# Nanobody design against the archaeal DNA-binding protein L0665_10525

Target sequence: MGDDELNELRRRRMEDIQRQQQQQGAMDEEMARQRQQQDAQIHMVLMQILEPEARERLNTIKLTRPEFAQSVEKQLIILAQSGRLRGKISDEMFKGLLAQLTPQKKDYKITRK

Starting nanobody, numbered sequentially along the chain: QVQLVESGGGLVQAGGSLRLSCTASGYISSSYILAWYRQAPGKERELVAAILGGGNTNYADSVKGRFTISRDNTKNTVSLQMDSLKPEDTAVYYCNAYRIPLATLTSQNFWGQGTQVTVSS

Predicted complex (target, then binder):
């Protein structure tokens, strides 16, 4: 096997690697784009159904308990897509929803006051 | 499995009115968010208006008070009444039906082909 054939094989291998990386990058970008679209739609729905104080409370939950926030958002989207919600959810109603969704065993409520 | 067909686009003078309509070929339950988006040349696509099955609406600030979105679930239609049109409203307008996926990896997201709206000064 001559040096020219070996150099050609190395060049083709490098081109194949670059092609695979390019295809993986394109799929990653498409997945990110779809995720951004879904997040934008979730945000738009939440803006339509939550009053401002309830939205701020949800944002606080997203920062401190992100997995719980995801569960809350899922329930809000279910409610929004039910077709039965009229008007916006007040912060008072939202706190009631949070209480129903929280399987809280600790006495965190004692420190609330 | 849902095809969206827009109608009502065209050329109109500034200050005029135009009504866009979009009819779905398949069943669109109240669980779908129906919306109009637009894209002007050289700009990103933007939301114009959206409406939930229960009637809640959202509008872009640039169209509040001038545009009205409505839906008729019995006719599988969504409409956009556009009044007081400005040259800045010139764009391709897209009908969209979206349901946020809650238990699947595949989103339920349908787009029309778009209809051109051109507002001359």
């Amino acid at each position: 096997m001559g040096d020219d054939e070996l150099n050609e094989l190395r060049r083709r291998r490098m081109e194949d690697i670059q092609r695979q990386q390019q295809q993986q990058g394109a799929m990653d970008e498409e997945m990110a784009r779809q995720r951004q679209q879904q997040d934008a739609q979730i945000h738009m729905v939440l803006m339509q159904i939550l009053e401002p104080e309830a939205r701020e409370r949800l944002n606080t939950i997203k920062l401190t308990r992100p997995e719980f926030a995801q569960s809350v958002e899922k329930q809000l989207i279910i409610l929004a897509q039910s077709g039965r919600l009229r008007g916006k959810i007040s912060d008072e109603m939202f706190k009631g929803l949070l209480a129903q969704l929280t399987p809280q065993k600790k006495d965190y409520k004692i420190t609330r006051k | 499995q849902v095809q969206l067909v827009e109608s009502g686009g065209g050329l109109v003078q500034a200050g005029g009115s135009l009504r866009l309509s979009c009819t779905a070929s398949g069943y669109i339950s109240s669980s779908y968010i129906l919306a109009w988006y637009r894209q002007a040349p050289g700009k990103e696509r933007e939301l114009v208006a959206a409406i939930l099955g229960g009637g809640n609406t959202n509008y872009a600030d640039s169209v509040k008070g001038r545009f009205t979105i409505s839906r008729d679930n019995t006719k599988n239609t969504v409409s956009l009444q556009m009044d007081s049109l400005k040259p800045e409203d010139t764009a391709v307008y897209y009908c969209n039906a979206y349901r946020i996926p809650l238990a699947t990896l595949t989103s339920q997201n349908f787009w029309g082909q778009g209809t051109q709206v051109t507002v001359s000064s």

All structures and binding effects described here were predicted by computation, not measured.

## CDR2 and its neighbors

Step 1 was I33L/L52Q/G54D/R99F. Binder Ile33 and Leu52 rested on target Val45, with Leu52 also reaching Gln48, while Gly54 and Arg99 only grazed the target. The variant ranked worse, so the start remained the working design. No reliable pose emerged. Putting polar glutamine against a valine may have hurt, but any of the mutations could have contributed.

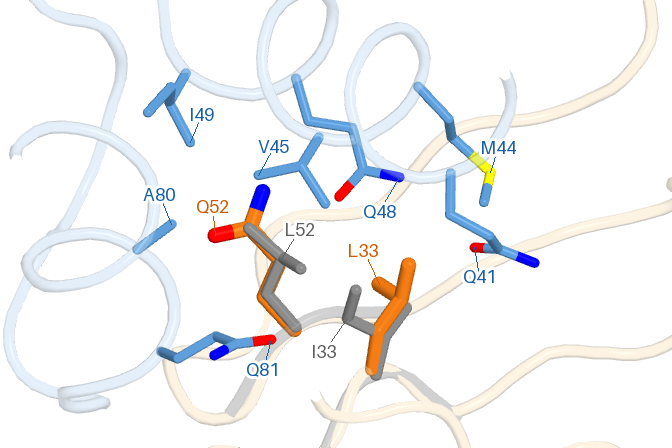
L52Q and I33L on the earlier pose near target Val45 and Gln48, with old side chains gray, new ones orange and target residues blue. Throughout, dashed lines are the polar contacts of just the one model drawn; a bond that most other predictions lack is treated as absent in the text.

In step 2, A50G/N56D/N96G, binder Ala50 had touched target Met44, Asn56 had hydrogen-bonded to the backbone of Gln48 and Gly87, and Asn96 had brushed Gln41. This also ranked worse and gave no dependable pose. Aspartate cannot donate hydrogen bonds as asparagine does, and the glycines may have loosened the binding face.

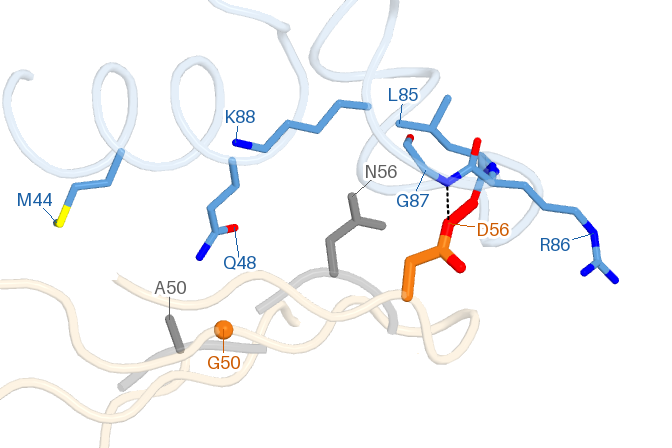
N56D and A50G near target Met44, Gln48 and Gly87.

Step 3, L52G alone, removed the binder side chain lying on target Val45 and Gln48. It ranked worse, and the complex could not be modelled convincingly. The leucine itself therefore mattered, probably as hydrophobic cover for the target helix.

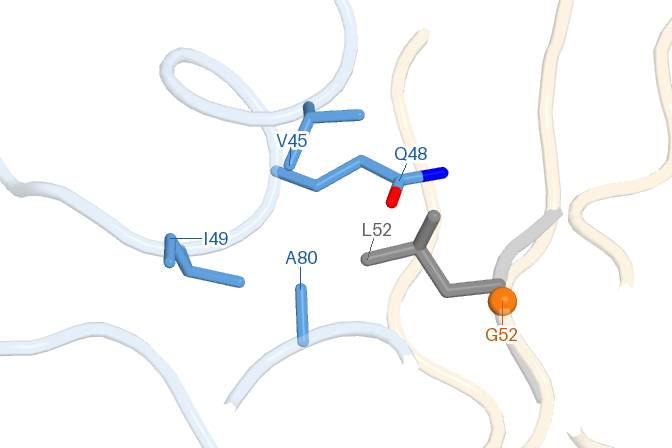
L52G beside target Val45 and Gln48.

## CDR3 and CDR2 along the target helices

Step 4, L102P, replaced a binder leucine that touched target Ile77 and Ile78. It ranked better and became the working design. Proline kept the Ile78 contact, and the pose shifted. Binder Ile33 reached target Gln81 and Asn96 hydrogen-bonded to Gln41, while Ile100 left Gln41 and Ile42. Proline restricts the backbone, so it may have held CDR3 in a favorable shape.

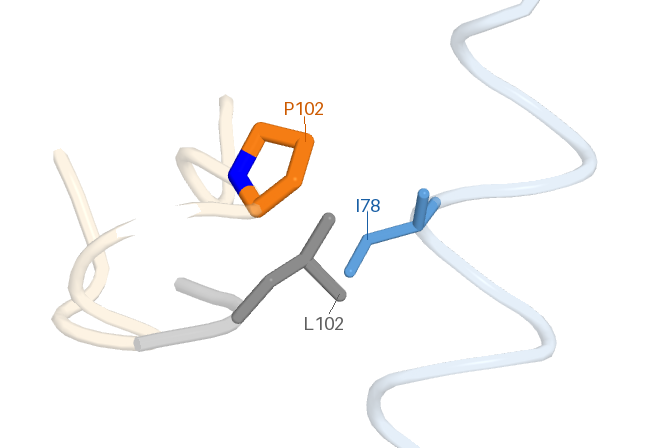
L102P beside target Ile78, with the old binder laid onto the new pose.

Step 5 combined G53S/N58I/Y98F. Binder Gly53 had a backbone hydrogen bond with target Ala80, Asn58 lay against Gln48, and Tyr98 touched Gln41, Val45 and Ile77. The result ranked far better, and all three mutations were carried forward. Ile58 spanned target Gln48 and Ile49, Phe98 met Gln38, Gln41, Ile42 and Ile77, and Leu52 gained Ala80, although Ser53 lacked the backbone bond. Nonpolar side chains plausibly suited these isoleucine-bearing helices, but no mutation was tested alone.

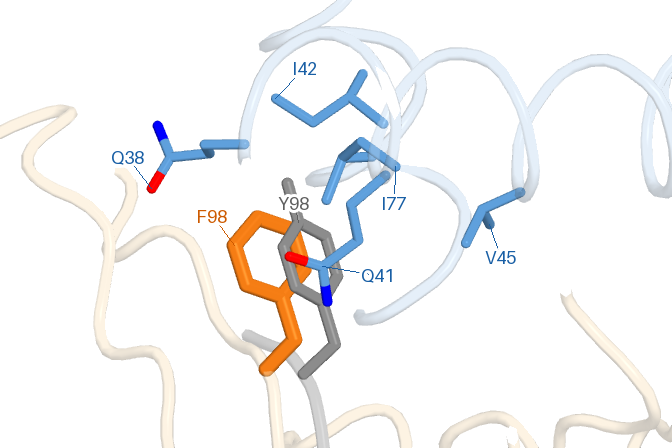
Y98F among target Gln38, Gln41, Ile42, Val45 and Ile77.

For step 6, I33G/G54N/N56V/P102I, the old binder contacts were Ile33 on target Gln81, Gly54 faintly on Gly83, Asn56 bonded to the Gly87 backbone, and Pro102 on Ile78. The variant ranked far worse. In a shifted pose, Asn54 bonded to target Gly87, Val56 met Lys88 and Ile102 covered Ile77 and Ile78. Gly33 made no lasting contact, however, and binder Tyr37 and Leu47 came off target Met44. The gains apparently did not offset losing this packing and the proline.

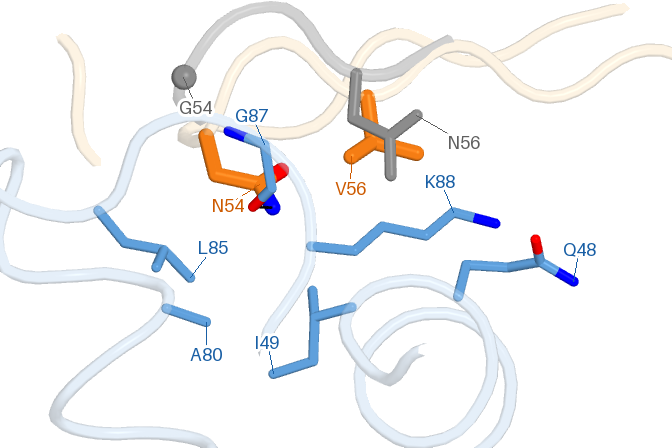
G54N and N56V near target Leu85, Gly87 and Lys88.

Step 7 tried S53G/I58N/Y59N. Binder Ile58 covered target Gln48 and Ile49, while Ser53 skimmed Ala80 through Gly83 and Tyr59 skimmed Gln48. The ranking was far worse. Asn58 retained only Gln48, positions 53 and 59 lost touch, and packing on target Met44, Val45 and Ala80 thinned. Withdrawing a hydrophobic partner from Ile49 was a likely cause.

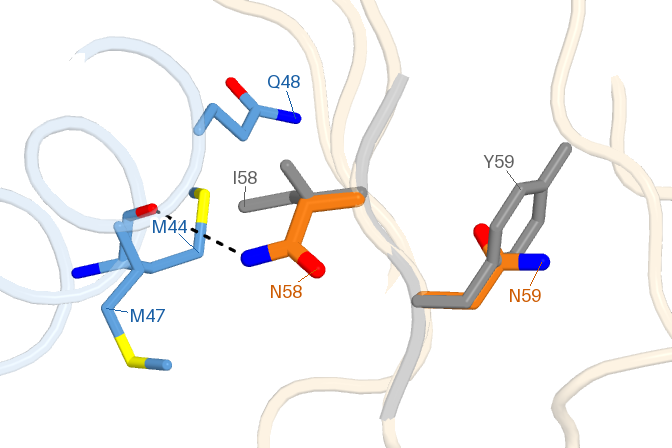
I58N and Y59N near target Met44, Met47 and Gln48.

Step 8, S53V/I58F/I100T, altered binder Ser53 and Ile58 again, along with Ile100, which lay on target Lys74, Ile77 and Ile78 and bonded to Gln81 through its backbone. It ranked worse. Val53 added packing on target Gln81 and Gly83, and Phe58 extended to Gly87 and Lys88. Thr100 kept the backbone bond but lost the packing, suggesting that it was too small and polar for the two isoleucines.

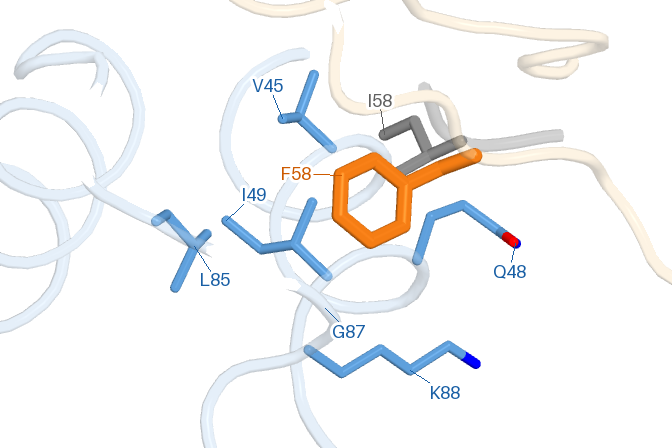
I58F beside target Gln48, Ile49, Gly87 and Lys88.

## The edges of the interface

In step 9, G54Y/P101L/P102R, binder Gly54 and Pro101 had only brushed target Gly83 and Gln81, respectively, and Pro102 had sat on Ile78. This combination ranked far worse. Tyr54 lay against target Ser82 and Gly83 and Arg102 still reached Ile78, but Leu101 made no stable contact and Asn56 lost its Gly87 bond. Removing both prolines may have left CDR3 too flexible.

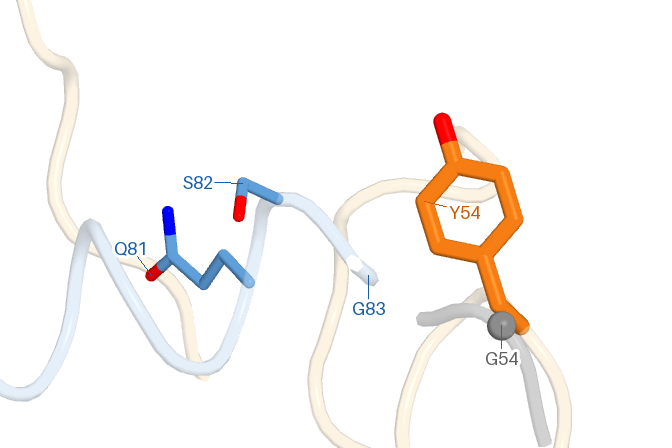
G54Y beside target Gln81, Ser82 and Gly83.

Step 10 was Y59H/N96H/L105Q. Binder Tyr59 grazed target Gln48, Asn96 hydrogen-bonded to Gln41, and the Leu105 backbone bonded to Lys74. It too ranked far worse. His59 and Gln105 preserved their predecessors' contacts, but His96 lost Gln41, and the Asn56 bond to target Gly87 disappeared. Histidine may have been a poor substitute for the compact amide pairing of asparagine with glutamine.

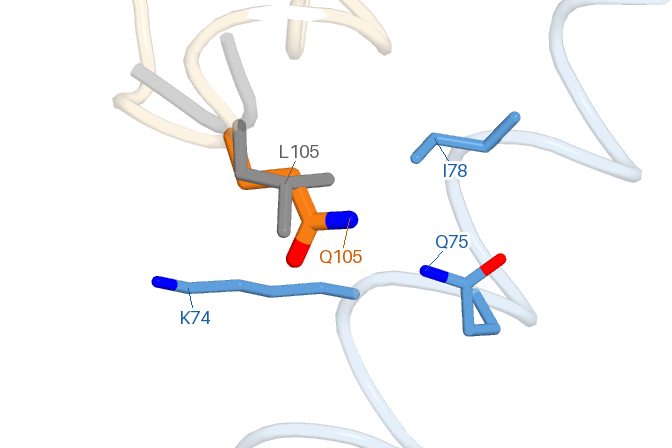
L105Q near target Lys74, Gln75 and Ile78.

Step 11 made S31F/S53G/Y59N/F98L. Binder Ser31, Ser53 and Tyr59 had marginal contacts, around target Gln81 for the serines and Gln48 for the tyrosine, whereas Phe98 touched Gln38, Gln41, Ile42 and Ile77. Ranking better, this variant became the working design. Gly53 restored the backbone bond with target Ala80 and Asn109 gained a bond to Gln38, though Asn56 lost Gly87. Phe31, Asn59 and Leu98 touched only lightly, so contacts explained the gain only in part. S53G and Y59N had also appeared in step 7, which pointed to I58N as the likely problem there.

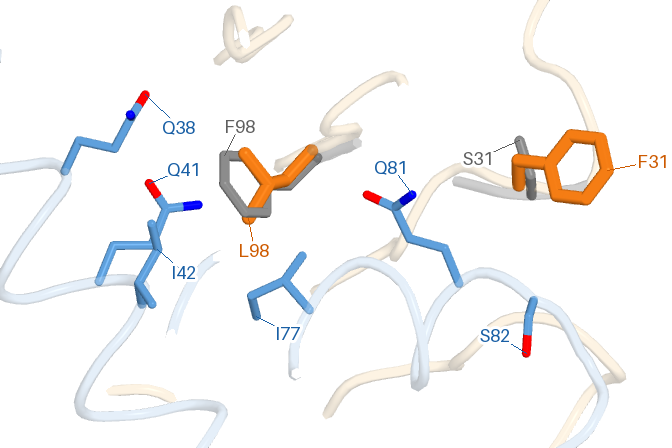
F98L and S31F near target Gln41, Ile42, Gln81 and Ser82.

Step 12, F31S/N59Y/T106S, involved binder residues with little contact: Phe31 skimmed target Gln81 and Ser82, Asn59 skimmed Gln48, and Thr106 had no regular partner. It ranked far worse. Ser31 made a backbone bond to target Gln81, but Gly53 lost its Ala80 bond and Ile100 lost both Ile78 and its Gln81 bond. These peripheral residues may have helped position the loops.

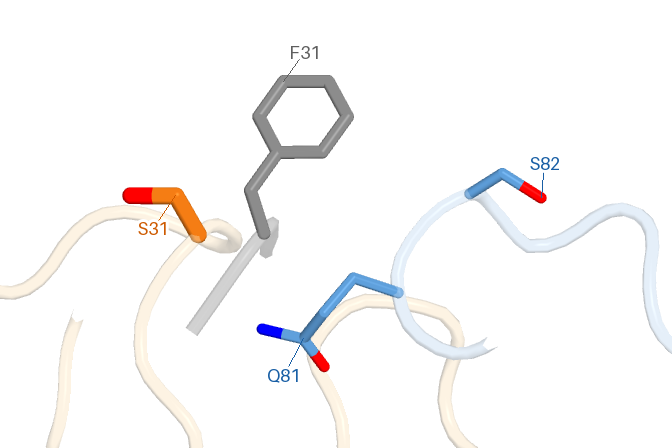
F31S beside target Gln81 and Ser82.

## Around target Ile77 and Gln81

Step 13 introduced F31D/I33H/I58L/L105Y. Binder Phe31 grazed target Gln81 and Ser82, Ile33 rested on Ile77 and Gln81, Ile58 covered Gln48 and Ile49, and Leu105 had its backbone bond to Lys74. The variant ranked far worse and yielded no trustworthy pose. A polar histidine may have suited Ile77 poorly, though the cause could not be isolated.

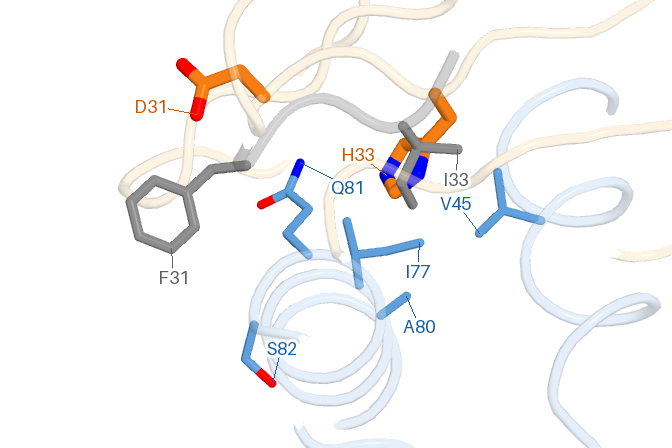
I33H and F31D near target Ile77, Gln81 and Ser82.

In step 14, L52F/N96V/I100M/L105F, binder Leu52 had touched target Ala80, Asn96 and Leu105 had bonded to Gln41 and Lys74, respectively, and Ile100 had covered Lys74, Ile77 and Ile78. The outcome ranked far worse. Both phenylalanines made broad contacts, but the pose moved. Met100 lay on target Ile42 and Ile77 without the Gln81 backbone bond, Val96 lost Gln41, and binder Ile33 and Gly53 lost their partners. Extra bulk probably displaced the earlier fit.

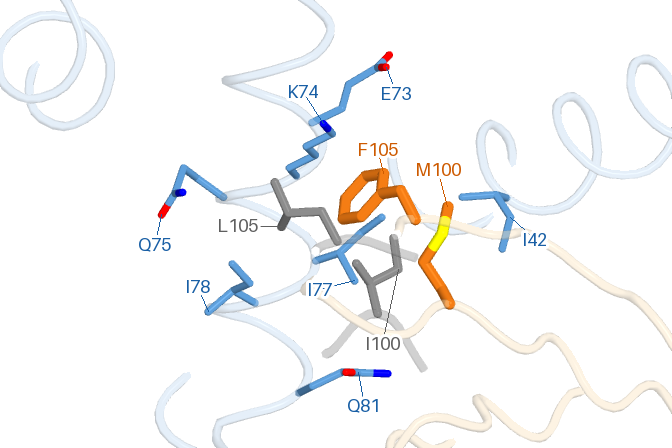
I100M and L105F near target Ile42, Glu73, Lys74 and Ile77.

Step 15, S30G/I100L/L105F, changed binder Ser30, which brushed target Gln81, together with the same Ile100 and Leu105. It ranked far worse as well. Like methionine, Leu100 settled on target Ile42 and Ile77, giving up Lys74, Ile78 and the Gln81 bond, while Phe105 made no consistent contact. Isoleucine's branch near the backbone may matter, since threonine shares it and had kept that bond. However, L105F accompanied both I100M and I100L and could share the blame.

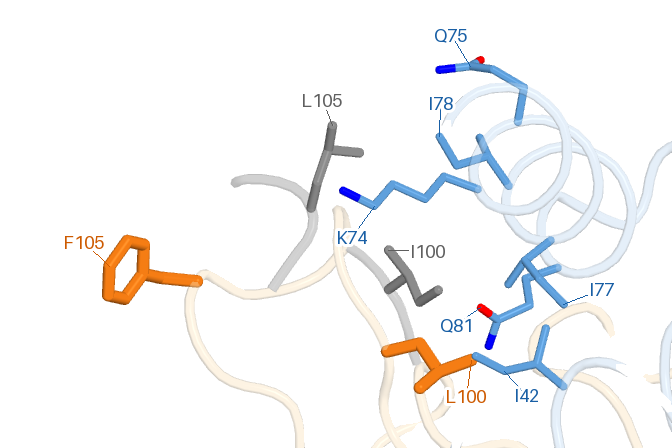
I100L and L105F near target Ile42, Lys74, Ile77 and Ile78.

Step 16 was L52K/L105F/N109D. Binder Leu52 touched target Ala80, the Leu105 backbone bonded to Lys74, and Asn109 hydrogen-bonded to Gln38 and Gln41. The variant ranked far worse, with no credible pose. Lysine may have been costly to bury at a nonpolar site, and aspartate lacked asparagine's hydrogen-bond donor.

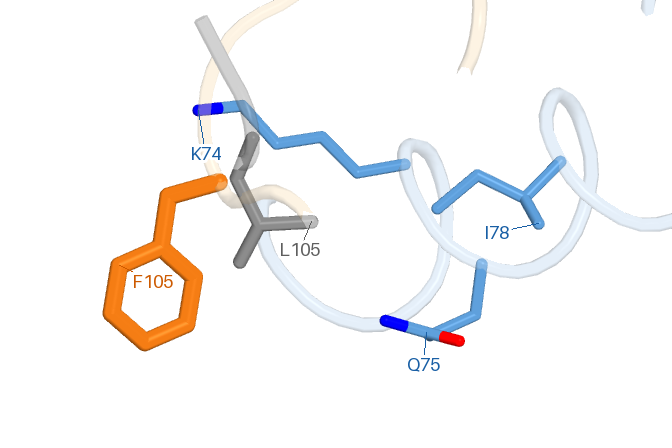
L105F on the earlier pose near target Lys74, Gln75 and Ile78.

## What the target wants from a binder

The best design came from step 11 and carried S31F/N58I/Y59N/Y98L/L102P. It ranked far better than the start, and its interface was predicted with confidence.

Its sequence: QVQLVESGGGLVQAGGSLRLSCTASGYISSFYILAWYRQAPGKERELVAAILGGGNTINADSVKGRFTISRDNTKNTVSLQMDSLKPEDTAVYYCNALRIPPATLTSQNFWGQGTQVTVSS

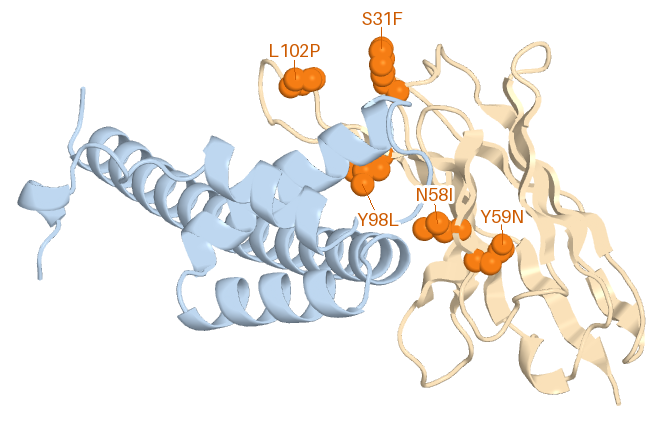
The final complex, with the target pale blue, the binder pale orange and side chains that differ from the start as orange spheres.

The predictions favored aliphatic side chains against the target helices: binder Ile33 on target Ile77 and Gln81, Leu52 on Ala80, Ile58 on Gln48 and Ile49, and Ile100 on Lys74, Ile77 and Ile78, with Pro102 also on Ile78. Framework Tyr37, Leu47 and Trp111, never mutated, covered target Gln41, Met44 and Val45.

Neutral polar residues were favored opposite target Gln38 and Gln41, where binder Asn96, Ser107 and Asn109 made hydrogen bonds. The backbones of binder Gly53, Ile100 and Leu105 bonded to target Ala80, Gln81 and Lys74, respectively.

The predictions argued against removing side chains at binder positions 33 and 52, making the hydrophobic positions polar or charged, replacing Asn96 or Pro102, and adding aromatic bulk at 105. Only L52G and L102P were tested singly, so the other preferences remain inferences. New contacts were seldom worthwhile when they came with the loss of established ones.